Design review of a minibinder against a bacterial GntR-type helix-turn-helix protein

An isoleucine on a target helix offers its branched, nonpolar side chain to the binder, with a methionine beside it and arginines and a lysine close by. This mixed patch belongs to a bacterial HTH gntR-type domain-containing protein, and the sequence used may be only one domain of it. The binder is a helical miniprotein of 66 residues. All structures and binding effects described here come from computation, not from experiment.

Target sequence: MNIQINNSSDDPIYLQIKNQIKAQIISGELKVGEQLPSIRFLAKELRVSMITAKRAFDELELDGFINSVQGKGNFVAAQNRELIREEYLKRIESKLQEVVELSEIVGVSNDELVQMLRSYVEGKYE

Starting binder sequence: SNYFNHNYSPKGQKIAELLEELREVKARGDEEASDALEDKILDEVSELDDEEDFEILDAWYMEIIQ

The starting design meets the target with its second and third helices. On helix 2, the binder's Asp35, Glu38 and Asp39 form salt bridges with target Arg40. Further along, its Ile41, Leu42 and Val45 lie against that isoleucine, target Ile51, and its Ser46 hydrogen bonds to target Lys54 and Asp58. On helix 3, binder Glu51 pairs with target Arg55, while binder Phe54, Asp58, Tyr61 and Met62 cover the target from Ser49 to Arg55.

Every substitution is made in the binder. Each round is built on and compared with the reference, the best design so far, which at first is the starting design.

Round 1 changes leucine 42 to methionine and phenylalanine 54 to lysine, and predicted affinity falls sharply. In the reference, binder Leu42 rests on target Met50, Ile51 and Lys54, and binder Phe54 lies across target Ile51 and Arg55. The variant cannot be placed reliably on the target, so its contacts are unknown. A lysine here would trade a nonpolar ring for a positive charge beside an arginine, a plausible source of trouble, but its effect cannot be separated from the methionine's.

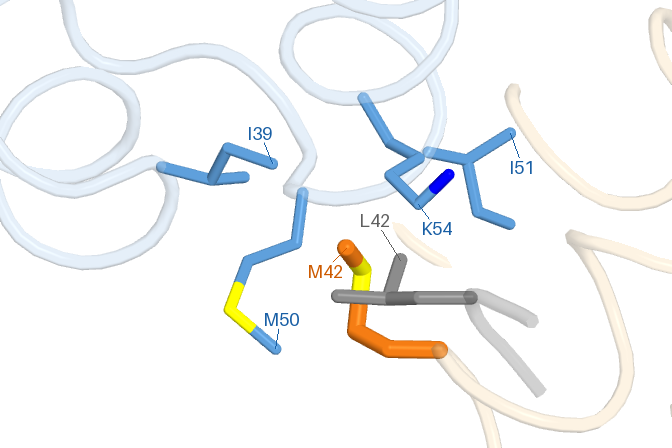
Leucine 42 to methionine near target Ile39, Met50, Ile51 and Lys54, with the old side chain in gray, the new one in orange and target residues in blue. Throughout, dashed lines are the polar contacts of just the one model drawn; only those that persist from model to model count as bonds in the text.

In round 2, glutamate 38 to lysine is predicted to weaken binding greatly. Binder Glu38 makes a salt bridge with target Arg40 and leans on target Met50, whereas the lysine variant has no dependable modelled position. Reversing the charge probably turns attraction to the arginine into repulsion.

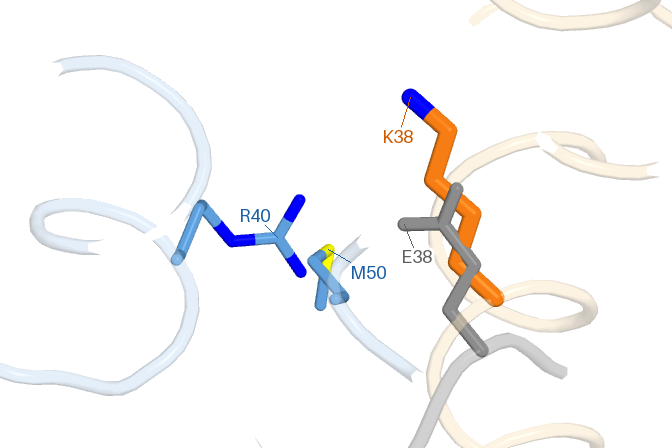
Glutamate 38 to lysine, shown with target Arg40 and Met50.

Round 3 pairs valine 45 to alanine with phenylalanine 54 to tryptophan, and predicted affinity is much lower. Both original side chains touch target Ile51, and the model no longer settles on a convincing complex. Alanine may leave a gap beside the isoleucine, while the larger tryptophan may crowd it. Either or both could be responsible.

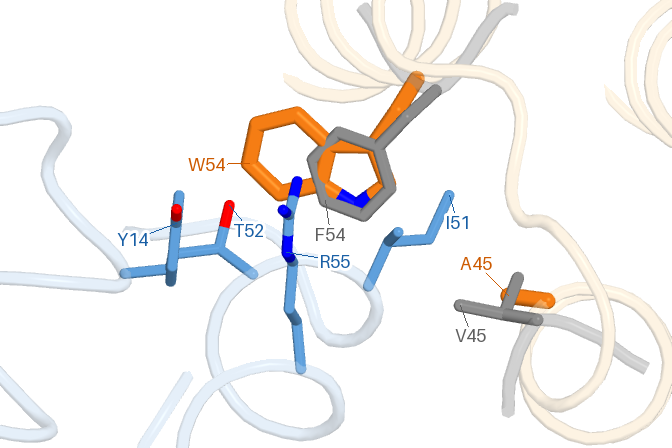
Valine 45 to alanine and phenylalanine 54 to tryptophan, with target Tyr14, Ile51, Thr52 and Arg55.

With valine 45 to isoleucine in round 4, predicted affinity decreases. The new side chain keeps the valine's contact with target Ile51 and also reaches target Lys54, so the contacts alone do not explain the loss. The extra carbon may fit awkwardly in a space that valine already fills. Touching more of the target does not guarantee a better prediction.

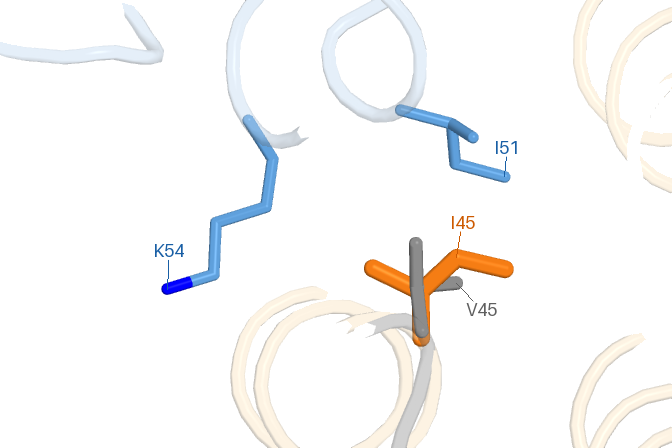
Valine 45 to isoleucine beside target Ile51 and Lys54.

Round 5 shortens glutamate 51 to aspartate, which is predicted to weaken binding. Both acids form a salt bridge with target Arg55. Aspartate has less reach and is generally less comfortable in a helix, so it may make the same pairing at a greater cost.

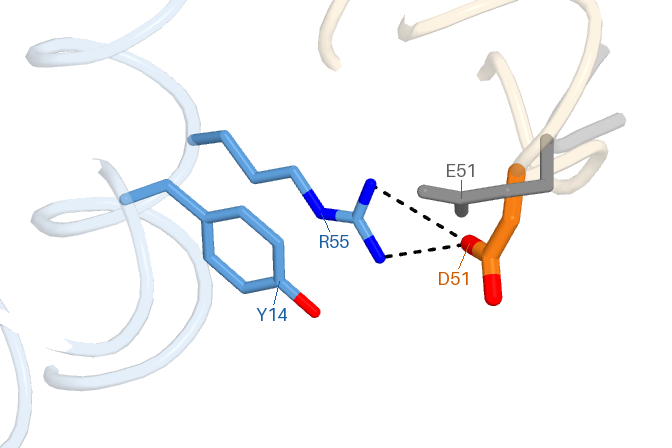
Glutamate 51 to aspartate, with target Tyr14 and Arg55.

Round 6 combines aspartate 35 to glycine and aspartate 39 to tyrosine, and predicted affinity falls steeply. Both binder aspartates pair with target Arg40, and Asp35 also lies against its side chain. Neither replacement keeps a lasting contact with the target. Stripping negative charge from around the arginine is the likely cause, and glycine may loosen the helix as well, though the share of each substitution is unknown.

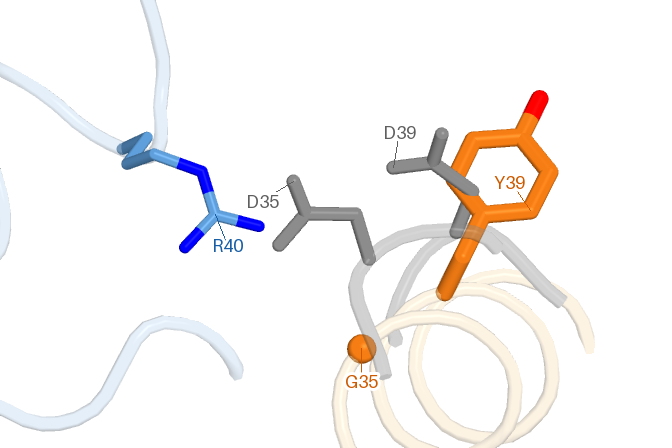
Aspartate 35 to glycine and aspartate 39 to tyrosine around target Arg40.

Phenylalanine 54 to leucine, alone in round 7, leaves predicted affinity far lower. The ring spans target Ile51 and Arg55, and with leucine in its place the binder's position becomes uncertain. Being nonpolar is evidently not enough here. A flat ring of this size may be what covers both the isoleucine and the arginine, a reading that also fits the rounds containing lysine and tryptophan at this position.

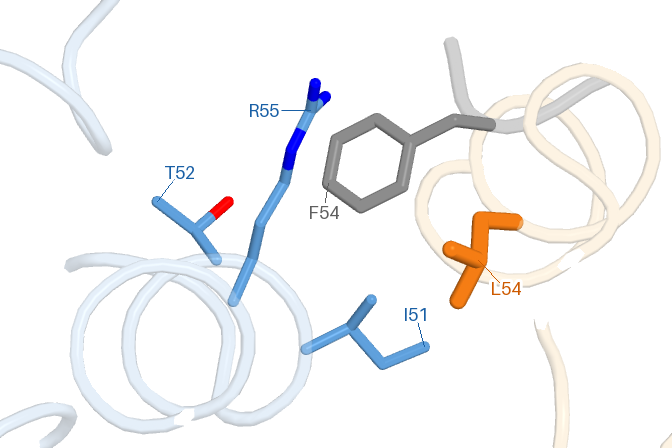
Phenylalanine 54 to leucine among target Ile51, Thr52 and Arg55.

Round 8 exchanges leucine 42 to isoleucine, and predicted affinity is essentially unchanged. The isomer touches the same target residues, Met50, Ile51 and Lys54. This position seems to accept different branching when size and nonpolar character are preserved. With no gain, the reference keeps its leucine.

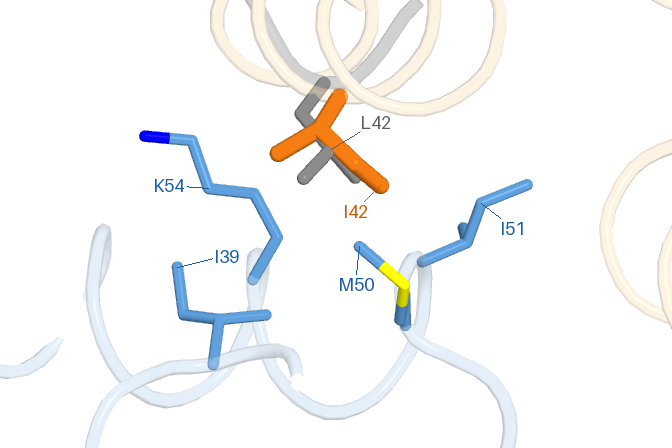
Leucine 42 to isoleucine, with target Ile39, Met50, Ile51 and Lys54.

In round 9, serine 34 to methionine raises predicted affinity. Neither side chain makes a persistent contact with the target, so the interface offers no direct explanation. Methionine favors a helix more than serine does, and it might steady the part of binder helix 2 that presents the acids to target Arg40. This variant becomes the reference, and Met34 is carried forward.

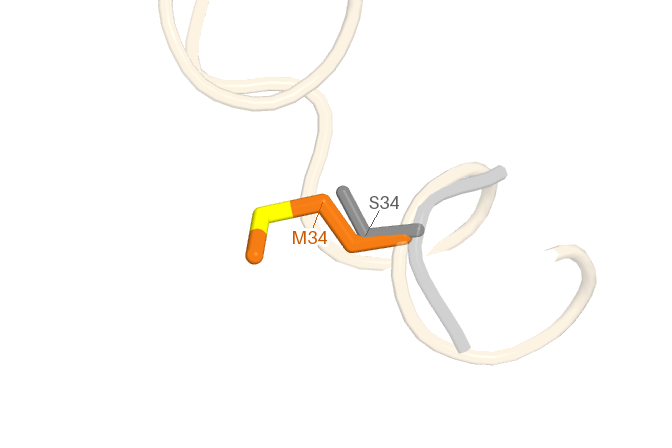
Serine 34 to methionine, with no target residue near enough to be drawn.

Round 10 makes glutamate 38 to methionine and tyrosine 61 to alanine, and predicted affinity decreases greatly. In the reference, binder Glu38 pairs with target Arg40, and binder Tyr61 spreads over target Ser49, Met50 and Ile51. No trustworthy arrangement emerges for the variant. It gives up a charge and a broad aromatic surface together, and this round cannot tell which loss matters more.

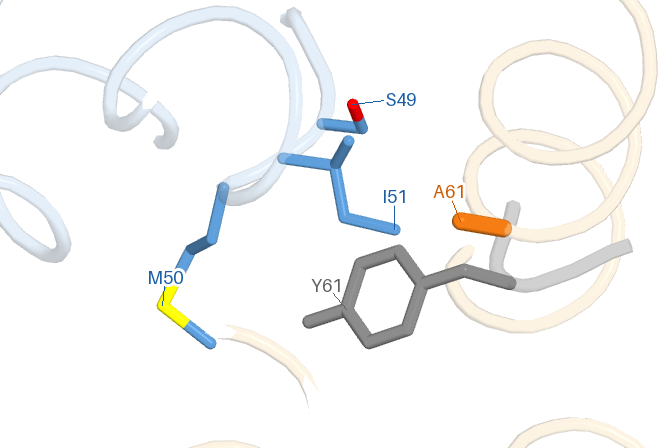
Tyrosine 61 to alanine, facing target Ser49, Met50 and Ile51.

For round 11, glutamate 51 to glutamine and tyrosine 61 to methionine together are predicted to weaken binding by a large margin. Binder Gln51 still hydrogen bonds to target Arg55, but the salt bridge is gone. Binder Met61 touches the same residues as the tyrosine, and elsewhere binder Leu42 slips off target Ile51. A neutral amide probably holds the arginine less well, and a flexible chain may be a poor substitute for a ring, although neither change is tested alone.

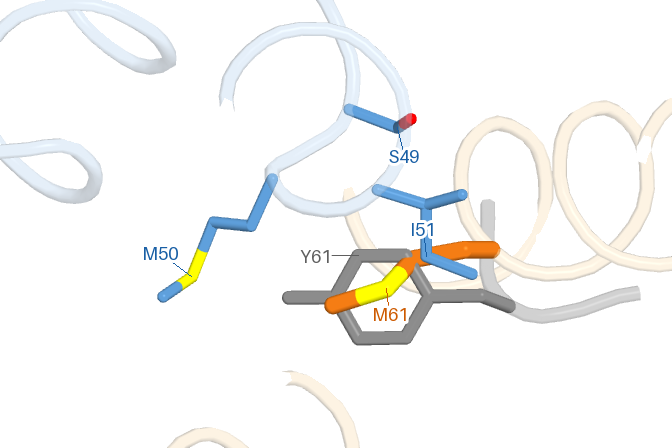
Tyrosine 61 to methionine against target Ser49, Met50 and Ile51.

Round 12 brings lysine 11 to alanine and glutamine 13 to arginine, and predicted affinity increases. Both positions are on binder helix 1 and stay clear of the target before and after. The interface nevertheless shifts. Binder Val45 now also touches target Lys54, binder Asp58 gains a hydrogen bond to the backbone of target Thr52, and binder Leu42 loses contact with target Ile51. The pair may act indirectly, through how the binder's helices settle, and neither can be credited separately. Ala11 and Arg13 join Met34 in the new reference.

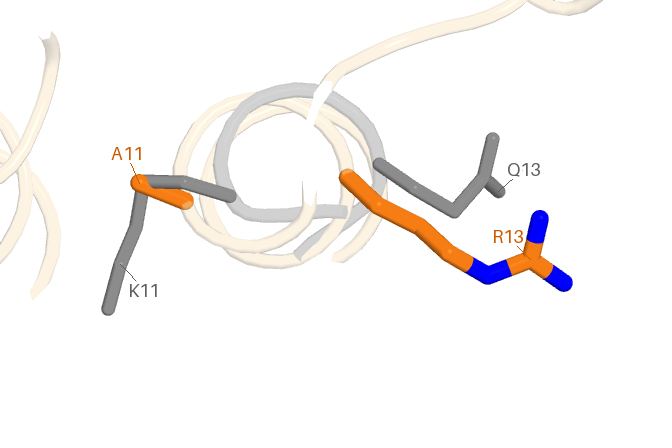
Lysine 11 to alanine and glutamine 13 to arginine, with no target residue within drawing range.

After glutamate 17 to isoleucine and glutamate 47 to aspartate in round 13, predicted affinity stays about level. These positions, on binder helices 1 and 2, have no regular contact with the target in either form, which fits the lack of effect. Neither substitution is kept.

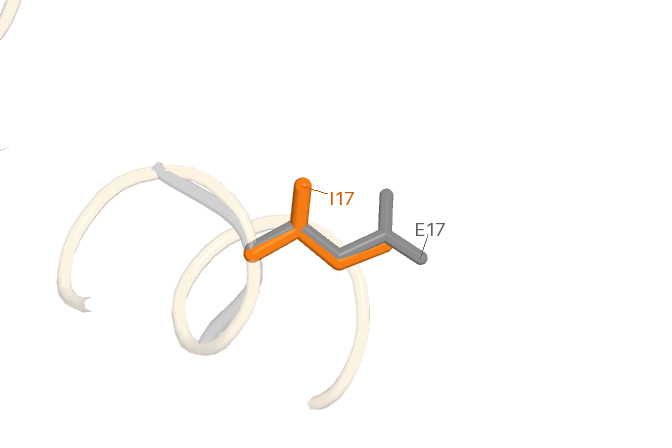
Glutamate 17 to isoleucine, with no target residue close enough to appear.

Round 14 joins asparagine 7 to proline with glutamate 38 to methionine, and predicted affinity is lower. Binder position 7 lies in a loop and does not engage the target either way. Binder Met38 keeps the contact with target Met50 but loses the salt bridge to target Arg40, the likelier cause, though the proline may contribute. Because Met38 appears here with a milder loss, the alanine at position 61 probably accounts for part of the large drop in round 10.

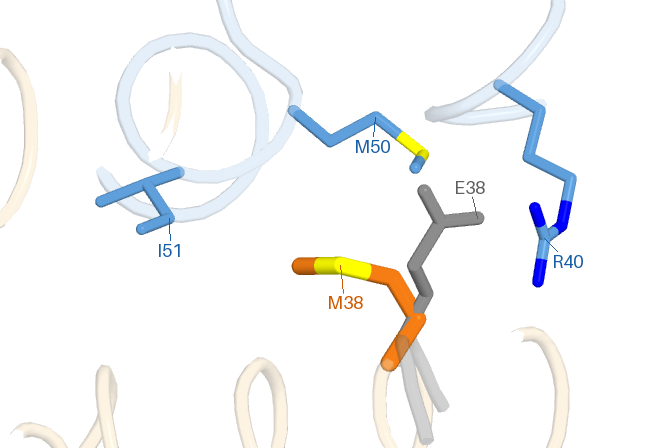
Glutamate 38 to methionine, with target Arg40, Met50 and Ile51.

In round 15, aspartate 58 to valine and tyrosine 61 to leucine cause predicted affinity to fall a long way. In the reference, binder Asp58 hydrogen bonds to target Ser49 and Thr52, including the threonine's backbone, while binder Tyr61 covers the adjoining surface. The variant's placement is too doubtful to read contacts from. A valine side chain cannot make those hydrogen bonds and leucine is smaller than the ring, so both could contribute.

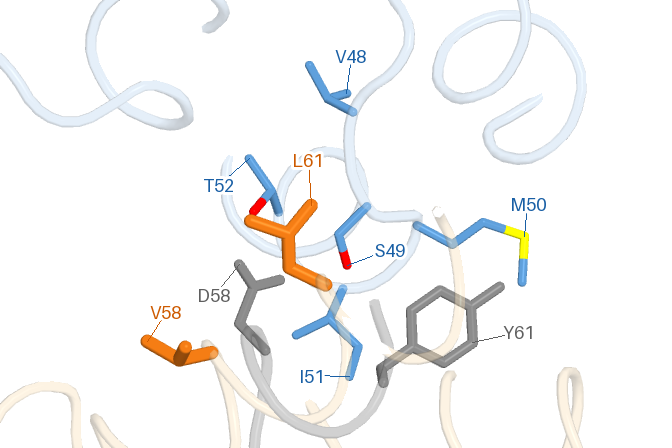
Aspartate 58 to valine and tyrosine 61 to leucine, with the variant laid onto the earlier design's pose beside target Val48, Ser49, Met50, Ile51 and Thr52.

Round 16 changes alanine 36 to glutamate, with no appreciable change in predicted affinity. Although it sits among the binder acids that meet target Arg40, position 36 forms no stable target contact with either side chain. Added negative charge seems to help little unless it reaches a partner. The alanine stays.

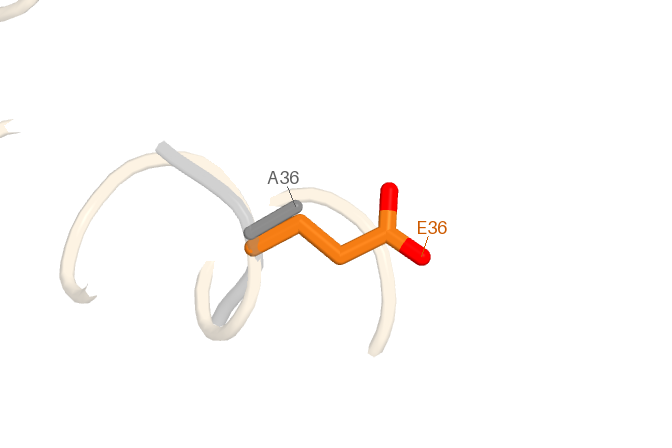
Alanine 36 to glutamate, with no target residue near enough to show.

Valine 45 to glutamate, in round 17, makes predicted affinity much lower. The valine rests on target Ile51 and Lys54. The glutamate leaves the isoleucine, lies along target Lys54 and Arg55, and forms a salt bridge with the lysine, but it also comes close to the like charge of target Asp58. Elsewhere, the backbone of binder Leu42 gains a hydrogen bond to target Lys54, and binder Phe54 reaches target Tyr14. Repulsion and lost nonpolar cover apparently outweigh these additions. Together with round 4, this suggests a position suited to a compact nonpolar side chain.

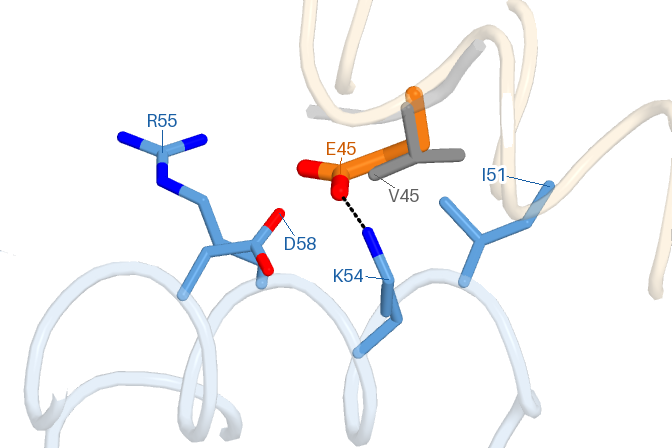
Valine 45 to glutamate among target Ile51, Lys54, Arg55 and Asp58.

Round 18 changes aspartate 58 to tyrosine, which is predicted to weaken binding severely. The binder's hydrogen bonds to target Ser49 and Thr52 have no clear successor, since the variant yields no credible bound position. A small carboxylate suits these hydroxyl and backbone groups, and a bulky ring probably cannot fit in its place. The valine in round 15 lacks that carboxylate too.

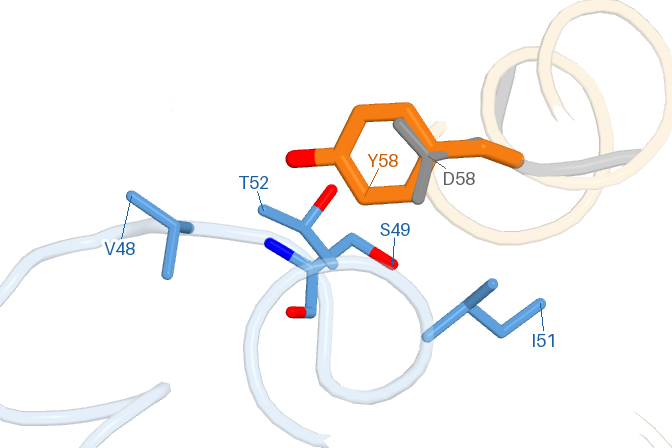
Aspartate 58 to tyrosine, with the variant laid onto the earlier design's pose near target Val48, Ser49, Ile51 and Thr52.

The best design overall is the reference from round 12, carrying lysine 11 to alanine, glutamine 13 to arginine and serine 34 to methionine. Its predicted affinity is far higher than that of the starting design, and its interface is modelled with confidence.

Final binder sequence: SNYFNHNYSPAGRKIAELLEELREVKARGDEEAMDALEDKILDEVSELDDEEDFEILDAWYMEIIQ

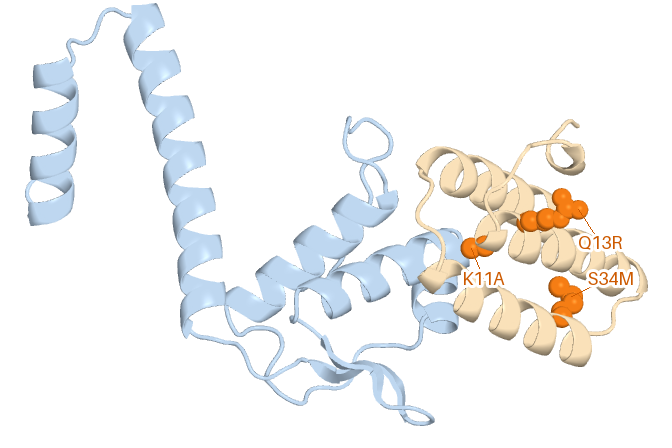
The whole final complex, with the target in pale blue, the binder in pale orange and the side chains that differ from the start as orange spheres.

The predictions favor a binder that surrounds target Met50 and Ile51 with closely fitted, mostly nonpolar side chains. That means phenylalanine at binder position 54, valine at 45, and leucine or isoleucine at 42. Tyrosine at 61 also looks preferable, although it is only ever replaced alongside another residue. Binder Ile41, Ser46 and Met62 complete the interface but are untested.

Around that center, the predictions favor acids with specific partners. Binder Asp35, Glu38 and Asp39 serve target Arg40, binder Glu51 reaches target Arg55 better than an aspartate does, and binder Asp58 meets target Ser49 and Thr52. They disfavor removing or reversing these charges, adding bulk at binder positions 45 or 58, replacing the ring at 54, and putting an acid near the target's own Asp58. The predicted gains all come from positions that do not touch the target, so the favored approach is to preserve the contact side chains and vary the helices that support them.